The target is the crossover junction endodeoxyribonuclease RuvC.

Target sequence: MVVLGIDPGTANTGYGVVFSQARTLAALDGGTIQTTARTSLERRLAHIHGQVGELIAEHEPDALAIEELYFGANARSAFAVGQARGVVLLAAGSAGVPCFSYTPQQIKQAVCGSGRAAKDQVQRMVGTLLSLPEPPEPDHAADALAVGICHANGAPMRLAITGHREEPSTDRARTLNRSGALTDRARTHDRSEAFTDWAGMPNRSGAS

Starting minibinder: MRLKARLEFVASNSALDAKAAYHALMYRKAVTKYRGSDKEKEILSAISEILEEHPELREKFLELV

Predicted starting complex, target first:
Amino acid sequence: MVVLGIDPGTANTGYGVVFSQARTLAALDGGTIQTTARTSLERRLAHIHGQVGELIAEHEPDALAIEELYFGANARSAFAVGQARGVVLLAAGSAGVPCFSYTPQQIKQAVCGSGRAAKDQVQRMVGTLLSLPEPPEPDHAADALAVGICHANGAPMRLAITGHREEPSTDRARTLNRSGALTDRARTHDRSEAFTDWAGMPNRSGAS
Amino acid sequence: MRLKARLEFVASNSALDAKAAYHALMYRKAVTKYRGSDKEKEILSAISEILEEHPELREKFLELV
């Protein structure tokens, strides 16, 4: 099973790709999708959408796992997260990839065995569970990998109990290539974070 | 290619069972989903090169395919 984990945000969207089989885990990819406030909101959202479409085309995930939207004291941050989340779900829906949401407590429980684990404890455990030389950085990439692990550990139970939370559009799965292909050449702020450089993985840069 | 770099990263950094299972998955995708395409050739070439460099992975991979 291949899971695309997403930590959504307009300025920084974390992504992590996890392989799981027979209770064994591997990291396949990880980093951030970065946008700058100097670019219009619609272009920033289009960039996120295009990068997620590219990740889906490259990795062919069986599922997209995303952190549940939490409305805390900062409504402005929740709104921005909601916009980024919306374009991520659109990219998955267009590709026919089923989406699953997880609370911070569910993610912490799956990764650390405690829903109250500290953030740095989660990040260290992500590195251990994926057999990485060091804990992944930046925080967004580590958080996205944690979401992916959460789904990979719980997916068989979730399907047996609840069925699908969201049904992706099967009509759009065949047309993802248009959206993904268009944004590959338009990237301008895709310098990957230390995780990909440190891990030796290729970054998400389109600059050549 | 990103594909070969991903396979090399997994071969170098994952537990033996995980890396073998992933390379077996990619092999099966190549010979089923991508049969007869340039993608099939790309995947099989990359797996072949990686297995030559990783003898323990090769042994475990062959048990899975």
């Amino acid at each position: 099973m291949v899971v695309l984990g997403i930590d959504p945000g307009t300025a920084n969207t974390g992504y992590g790709v996890v392989f799981s089989q027979a209770r064994t885990l591997a990291a396949l990819d990880g980093g951030t999708i970065q946008t700058t406030a100097r670019t219009s909101l619609e272009r920033r959202l289009a960039h996120i959408h295009g990068q997620v479409g590219e990740l889906i085309a490259e990795h062919e995930p069986d599922a997209l796992a995303i952190e549940e939207l939490y409305f805390g004291a900062n409504a402005r941050s929740a709104f921005a997260v909601g916009q980024a989340r919306g374009v991520v779900l659109l990219a998955a829906g267009s590709a026919g990839v089923p989406c699953f949401s997880y609370t911070p407590q569910q993610i912490k429980q799956a990764v650390c065995g405690s829903g109250r684990a500290a953030k740095d404890q989660v990040q260290r455990m992500v590195g251990t569970l994926l057999s990485l030389p060091e804990p992944p950085e930046p925080d967004h990439a580590a958080d996205a990998l944690a979401v992916g692990i959460c789904h990979a550990n719980g997916a068989p139970m979730r399907l047996a109990i609840t069925g699908h939370r969201e049904e992706p559009s099967t009509d759009r799965a065949r047309t993802l290539n248009r959206s993904g292909a268009l944004t590959d050449r338009a990237r301008t702020h895709d310098r990957s974070e230390a995780f990909t450089d440190w891990a030796g993985m290729p970054n998400r840069s389109g600059a050549s | 290619m990103r594909l070969k770099a991903r396979l090399e990263f997994v071969a170098s950094n994952s537990a033996l069972d995980a890396k073998a299972a992933y390379h077996a998955l990619m092999y099966r995708k190549a010979v089923t989903k991508y049969r007869g395409s340039d993608k099939e050739k790309e995947i099989l070439s990359a797996i072949s090169e990686i297995l030559e460099e990783h003898p323990e992975l090769r042994e475990k991979f062959l048990e899975l395919v």

Every structure and binding outcome here comes from prediction, and none has been measured.

## Round 1: Positions 5, 15 and 22

The binder's A5 has no regular contact with the target, its A15 grazes target T24 and S131, and its Y22 rests against target F19 and L28. Would A5->L/A15->G/Y22->F hurt the binder's grip on the target?

Prediction: Yes, it would weaken binding greatly.

The variant cannot be placed on the target with confidence. Glycine may make the binder's loop too flexible, or the tyrosine hydroxyl may matter, but the three substitutions cannot be judged separately. The starting design stays.

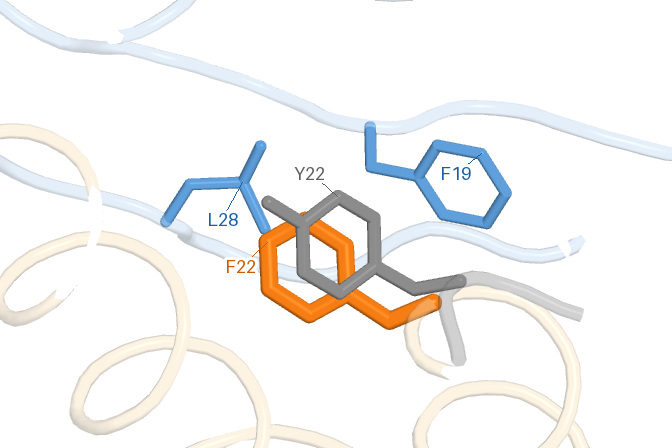
Y22->F beside target F19 and L28, with the variant laid onto the earlier pose; the old side chain is gray, the new one orange and the target's residues blue. Throughout, dashed lines are the polar contacts of just the one model drawn; the description keeps to bonds found in a majority of the models.

## Round 2: Positions 2, 9 and 34

The binder's R2 forms salt bridges with target D29 and E58, and lies against the like-charged target R204. Its F9 nestles among target A27, L132, A199 and M201, and its Y34 hydrogen-bonds to target E60. Would you expect R2->L/F9->M/Y34->F to loosen this binder's hold?

Prediction: Yes, it loosens considerably.

No reliable binding arrangement emerges. The substitutions remove a positive charge, an aromatic ring and a hydrogen-bonding hydroxyl, and any of those losses could be responsible. None is kept.

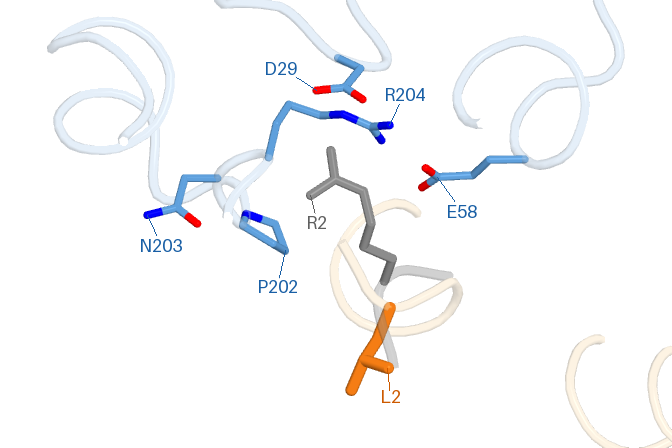
R2->L, laid onto the earlier pose, with target D29, E58 and R204 among the residues drawn.

## Round 3: Positions 5, 9 and 22

The binder's A5 makes no steady contact, while its F9 and Y22 cover hydrophobic spots that include target L132 and F19, respectively. Is A5->V/F9->W/Y22->N an improvement or a regression in binding?

Prediction: A large regression.

The variant's position on the target is uncertain. Tryptophan may be too bulky, asparagine too small and polar, or valine unhelpful to the helix. The starting design remains the best so far.

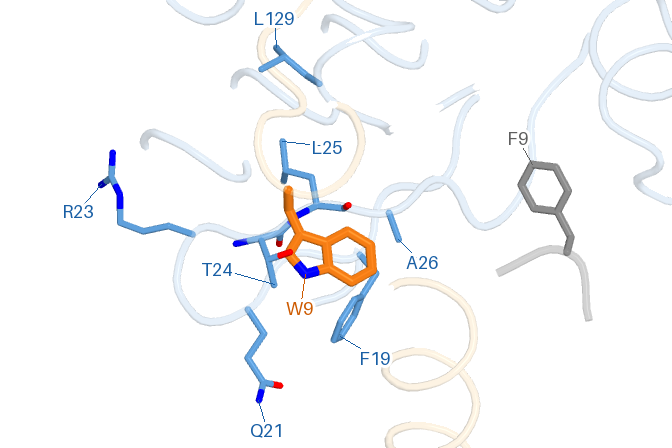
F9->W, laid onto the earlier pose, with target F19, Q21, T24 and L25 among the residues drawn.

## Round 4: Positions 5 and 25

The binder's A5, in its first helix, has no lasting contact with the target. Its L25, in the second helix, leans on target F19. Which binds more strongly, A5->E/L25->F or the best design so far?

Prediction: The variant appears stronger.

Binder F25 reaches target V2 as well as F19, while binder E5 finds no steady partner. The binder shifts, and its R2 loses the salt bridge to target D29. A larger ring covering more hydrophobic surface is a plausible reason for the gain, though this round cannot separate the two substitutions. Both are carried forward.

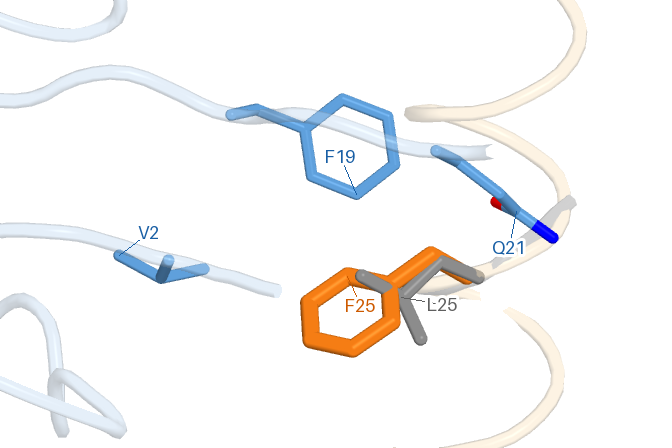
L25->F with target V2, F19 and Q21.

## Round 5: Positions 2, 18 and 33

The binder's R2 now only brushes target E58. Its A18 sits against target T24, and its K33 forms a salt bridge with target E60. Before R2->K/A18->V/K33->R goes on the order sheet, does it hurt binding?

Prediction: Yes, binding suffers badly.

No trustworthy complex is found. Both positive charges are preserved, so side-chain shape may be the issue. A branched valine could crowd target T24, for example, although it is not tested alone. The round 4 design stays.

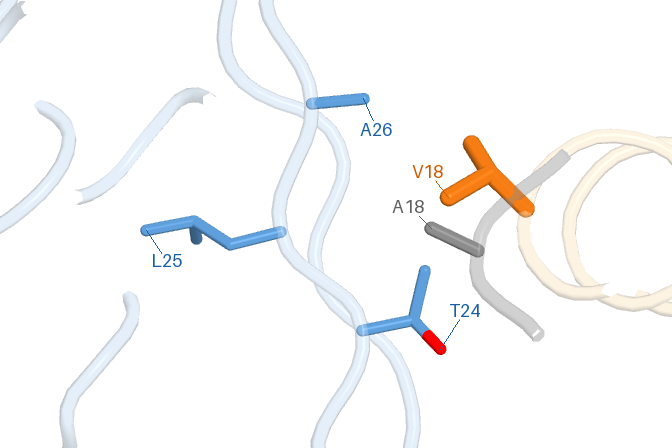
A18->V with target T24, L25 and A26.

## Round 6: Positions 15 and 17

The binder's A15 just reaches target S131, and its D17 just reaches target T24. Suppose you need a binder at least as good as the best design so far. Does A15->S/D17->E clear that bar?

Prediction: No, it falls far short.

The new side chains make the same faint contacts, but the binder settles differently. Those contacts do not explain so large a drop. The pair is discarded.

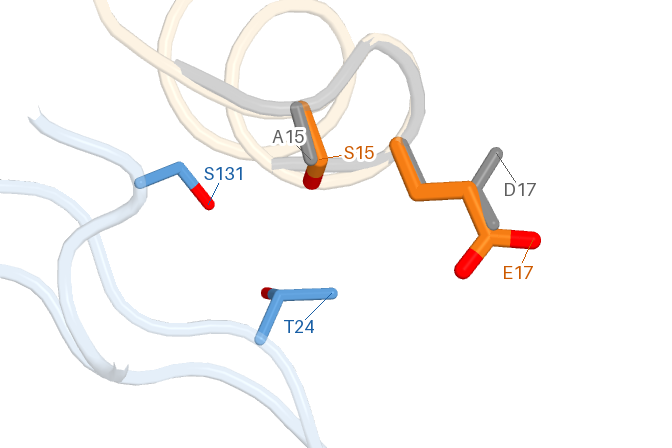
A15->S/D17->E with target T24 and S131, the old binder laid onto the new pose.

## Round 7: Position 17

D17->E on its own keeps the negative charge and adds one carbon to a binder side chain that skims target T24. Would it hurt the binder's grip?

Prediction: Yes, it would weaken binding sharply.

The variant has no dependable placement on the target. In this design, then, D17->E is enough to cause a large loss without A15->S, though the slight original contact gives no clue why. D17 stays for now.

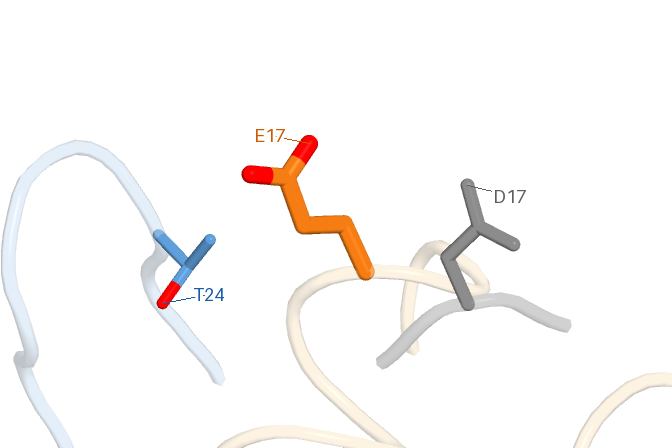
D17->E with target T24.

## Round 8: Position 63

The binder's E63 lies in its fourth helix and has no regular contact with the target. Would you expect E63->A to loosen the hold?

Prediction: Yes, it loosens.

Alanine makes no steady contact either, yet the binder moves. The glutamate may support the binder's own fold or charge balance, but the contacts offer no explanation. E63 is retained.

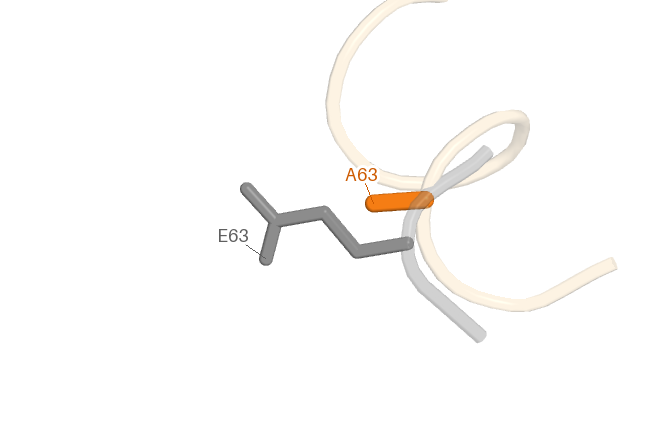
E63->A, with no target residue close enough to be drawn.

## Round 9: Position 9

In the best design so far, the binder's F9 lies among target A27, L132, F195, W198 and A199. Is F9->V an improvement or a regression in binding?

Prediction: A severe regression.

The binder no longer docks convincingly. Valine is hydrophobic but probably too short to span this patch. The variants carrying methionine or tryptophan here also fare poorly, albeit with other changes, which is consistent with a site suited to phenylalanine's size and flat shape. F9 stays.

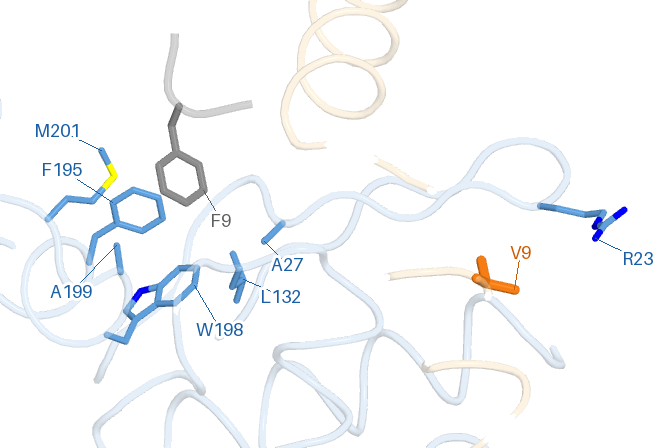
F9->V, laid onto the earlier pose, with target A27, L132, F195, W198 and A199 among the residues drawn.

## Round 10: Position 22

The binder's Y22 lies across target F19 and L28. Rank Y22->L against the best design so far: which binds more strongly?

Prediction: The best design so far, by a wide margin.

The leucine variant yields no credible complex, so hydrophobicity alone seems insufficient. Since the variants with phenylalanine or asparagine here also do badly, tyrosine's ring and hydroxyl may both count, though only leucine is tested alone. Y22 stays.

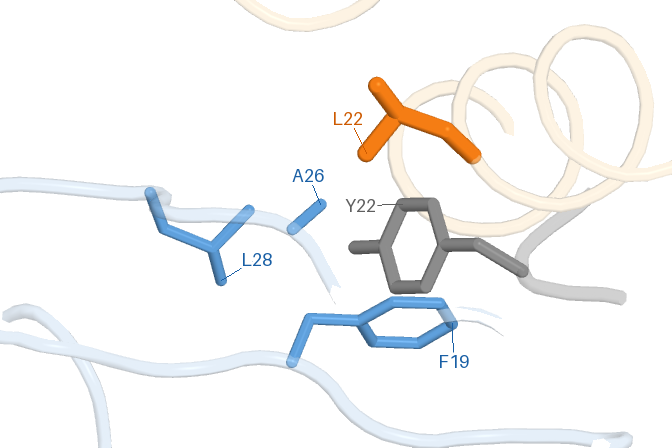
Y22->L with target F19, A26 and L28.

## Round 11: Position 15

The binder's A15, in the loop between its first two helices, lightly touches target S131. If you order A15->P, does binding suffer?

Prediction: Yes, and heavily.

Proline makes fuller contact with target S131, but the binder shifts and its F9 loses target L132. The rigid ring may reshape the loop, trading a useful hydrophobic contact for a minor one. A15 is kept.

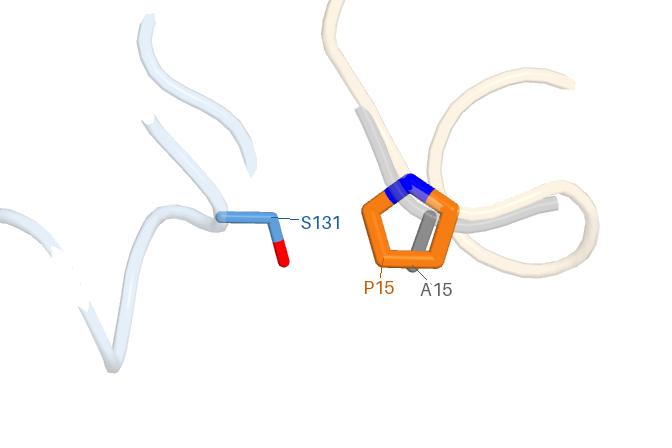
A15->P with target S131.

## Round 12: Positions 17 and 46

The binder's D17 grazes target T24, and its A46, in the third helix, has no steady target contact. Is D17->E/A46->D at least as good as the best design so far?

Prediction: No, it is far weaker.

Neither position gains a contact, the binder moves, and its F9 again parts from target L132. That loss may contribute, but D17->E alone already does poorly in this design, so the effect of A46->D is unclear. Neither is kept.

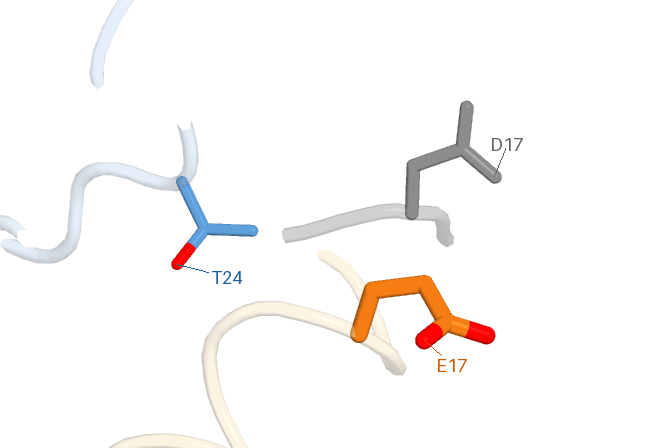
D17->E with target T24.

## Round 13: Position 25

The binder's F25 covers target V2 and F19. Would F25->M hurt the binder's grip?

Prediction: Yes, it would weaken binding.

Methionine reaches the same residues, and in the adjusted arrangement binder M1 picks up target M201. A flat, rigid ring probably fits against target F19 better than a flexible chain does, which also agrees with the gain when phenylalanine replaces leucine in round 4. F25 stays.

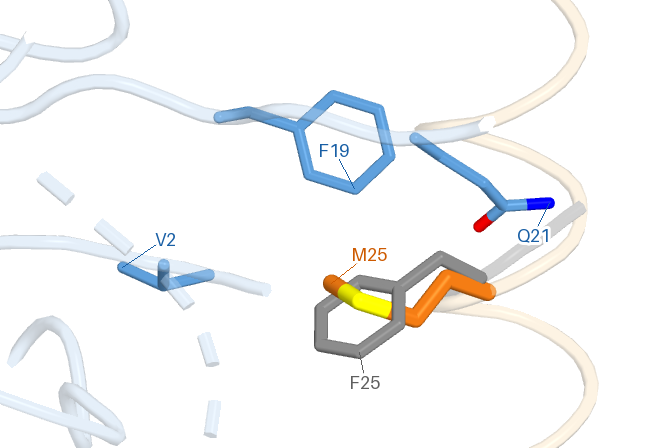
F25->M with target V2, F19 and Q21.

## Round 14: Position 19

The binder's K19, in its second helix, has no lasting contact with the target. Would you expect K19->A to loosen the hold?

Prediction: No, it tightens it.

Alanine has no steady target contact either, although the binder repositions. Alanine favors helices and might stabilize this one, which carries binder Y22 and F25, but the contacts do not reveal the cause. K19->A is carried forward.

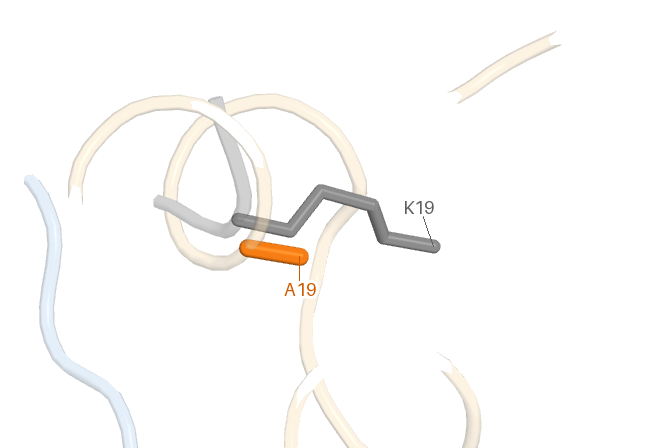
K19->A, with no target residue close enough to be drawn.

## Round 15: Positions 12, 17 and 53

The binder's S12 and E53, in its first and third helices, make no regular target contact, and its D17 brushes target T24. Is S12->E/D17->E/E53->K an improvement or a regression in binding?

Prediction: An improvement.

Binder E12 and K53 find no steady partners, and E17 still only brushes target T24. Binder M1 switches its backbone hydrogen bond from target E58 to D29. These contacts do not single out a cause. After its poor showing in rounds 6, 7 and 12, D17->E appears to depend on context, perhaps on K19->A or on the accompanying charge changes. All three substitutions are carried forward.

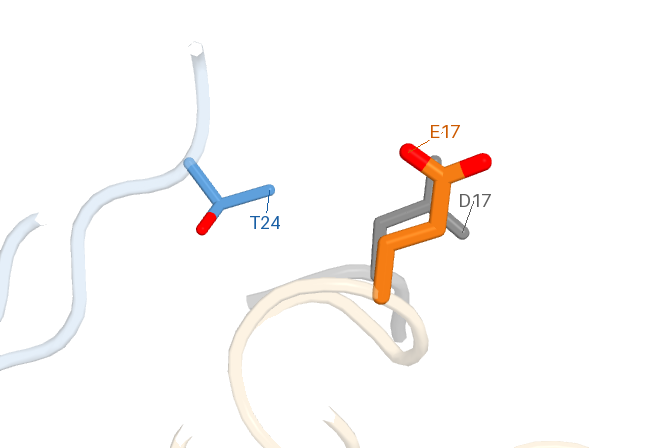
D17->E with target T24.

## Round 16: Positions 6, 14 and 17

The binder's R6 lies against target L28 and H59 and forms a salt bridge with target E58. Its S14 skims target A26, L130 and S131, and its E17 skims target T24. Which binds more strongly, R6->K/S14->R/E17->Y or the best design so far?

Prediction: The best design so far binds much more strongly.

Binder K6 hydrogen-bonds to target H59 and the backbone of E58, but lacks the salt bridge and the L28 contact. Binder R14 hydrogen-bonds to the backbone of target A27, and Y17 settles against target T24. The binder shifts, its M1 loses target D29, and its F9 loses target A27. The new contacts apparently fail to repay those losses, though no single substitution can be blamed. The variant is dropped.

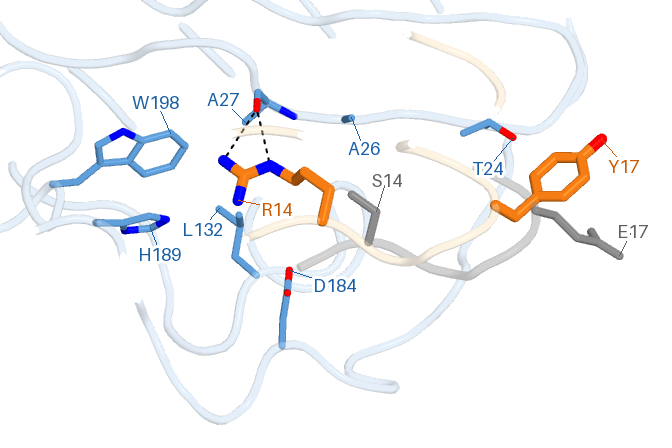
S14->R and E17->Y, with target T24, A26, A27 and L132 among the residues drawn.

## What the predictions favor

The best design overall comes from round 15 and carries A5->E/S12->E/D17->E/K19->A/L25->F/E53->K. It is predicted to bind far better than the starting design, with a confidently modelled interface.

Final sequence: MRLKERLEFVAENSALEAAAAYHAFMYRKAVTKYRGSDKEKEILSAISEILEKHPELREKFLELV

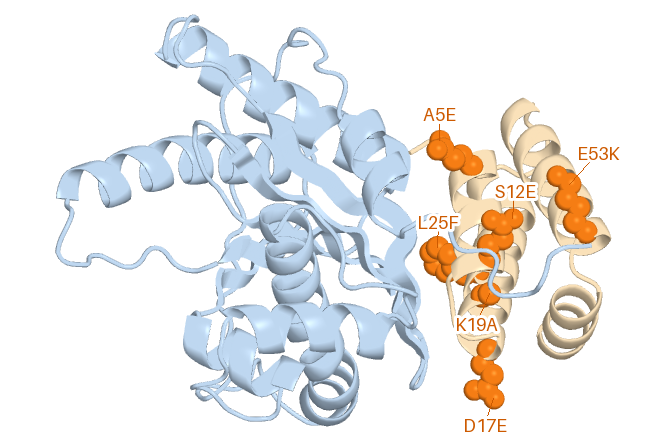
The whole final complex, with the target pale blue, the binder pale orange and the side chains that differ from the start as orange spheres.

The predictions favor aromatic side chains at three binder positions: phenylalanine at 9 against target A27, L132, F195 and A199, tyrosine at 22 against target F19 and L28, and phenylalanine at 25 against target V2 and F19. A non-aromatic replacement tested alone at each lowers predicted binding. Binder V10 adds contact with target L28, and the small binder A21 fits against target F19 and Q21.

Around this hydrophobic center, the favored design meets the target's acidic residues with positive charges and hydrogen bonds. Binder R6 pairs with target E58, binder K29, K33 and Y34 engage target E60, and binder M1 makes a backbone hydrogen bond to target D29. None of these is changed in isolation, so their individual worth is less certain.

The predictions argue against shrinking the aromatic side chains, putting proline at binder position 15, or gaining peripheral contacts at the expense of binder F9. Positions with little or no target contact also matter: the computed results favor alanine at binder position 19 and glutamate at 63, while glutamate at 17 does well only in the final combination.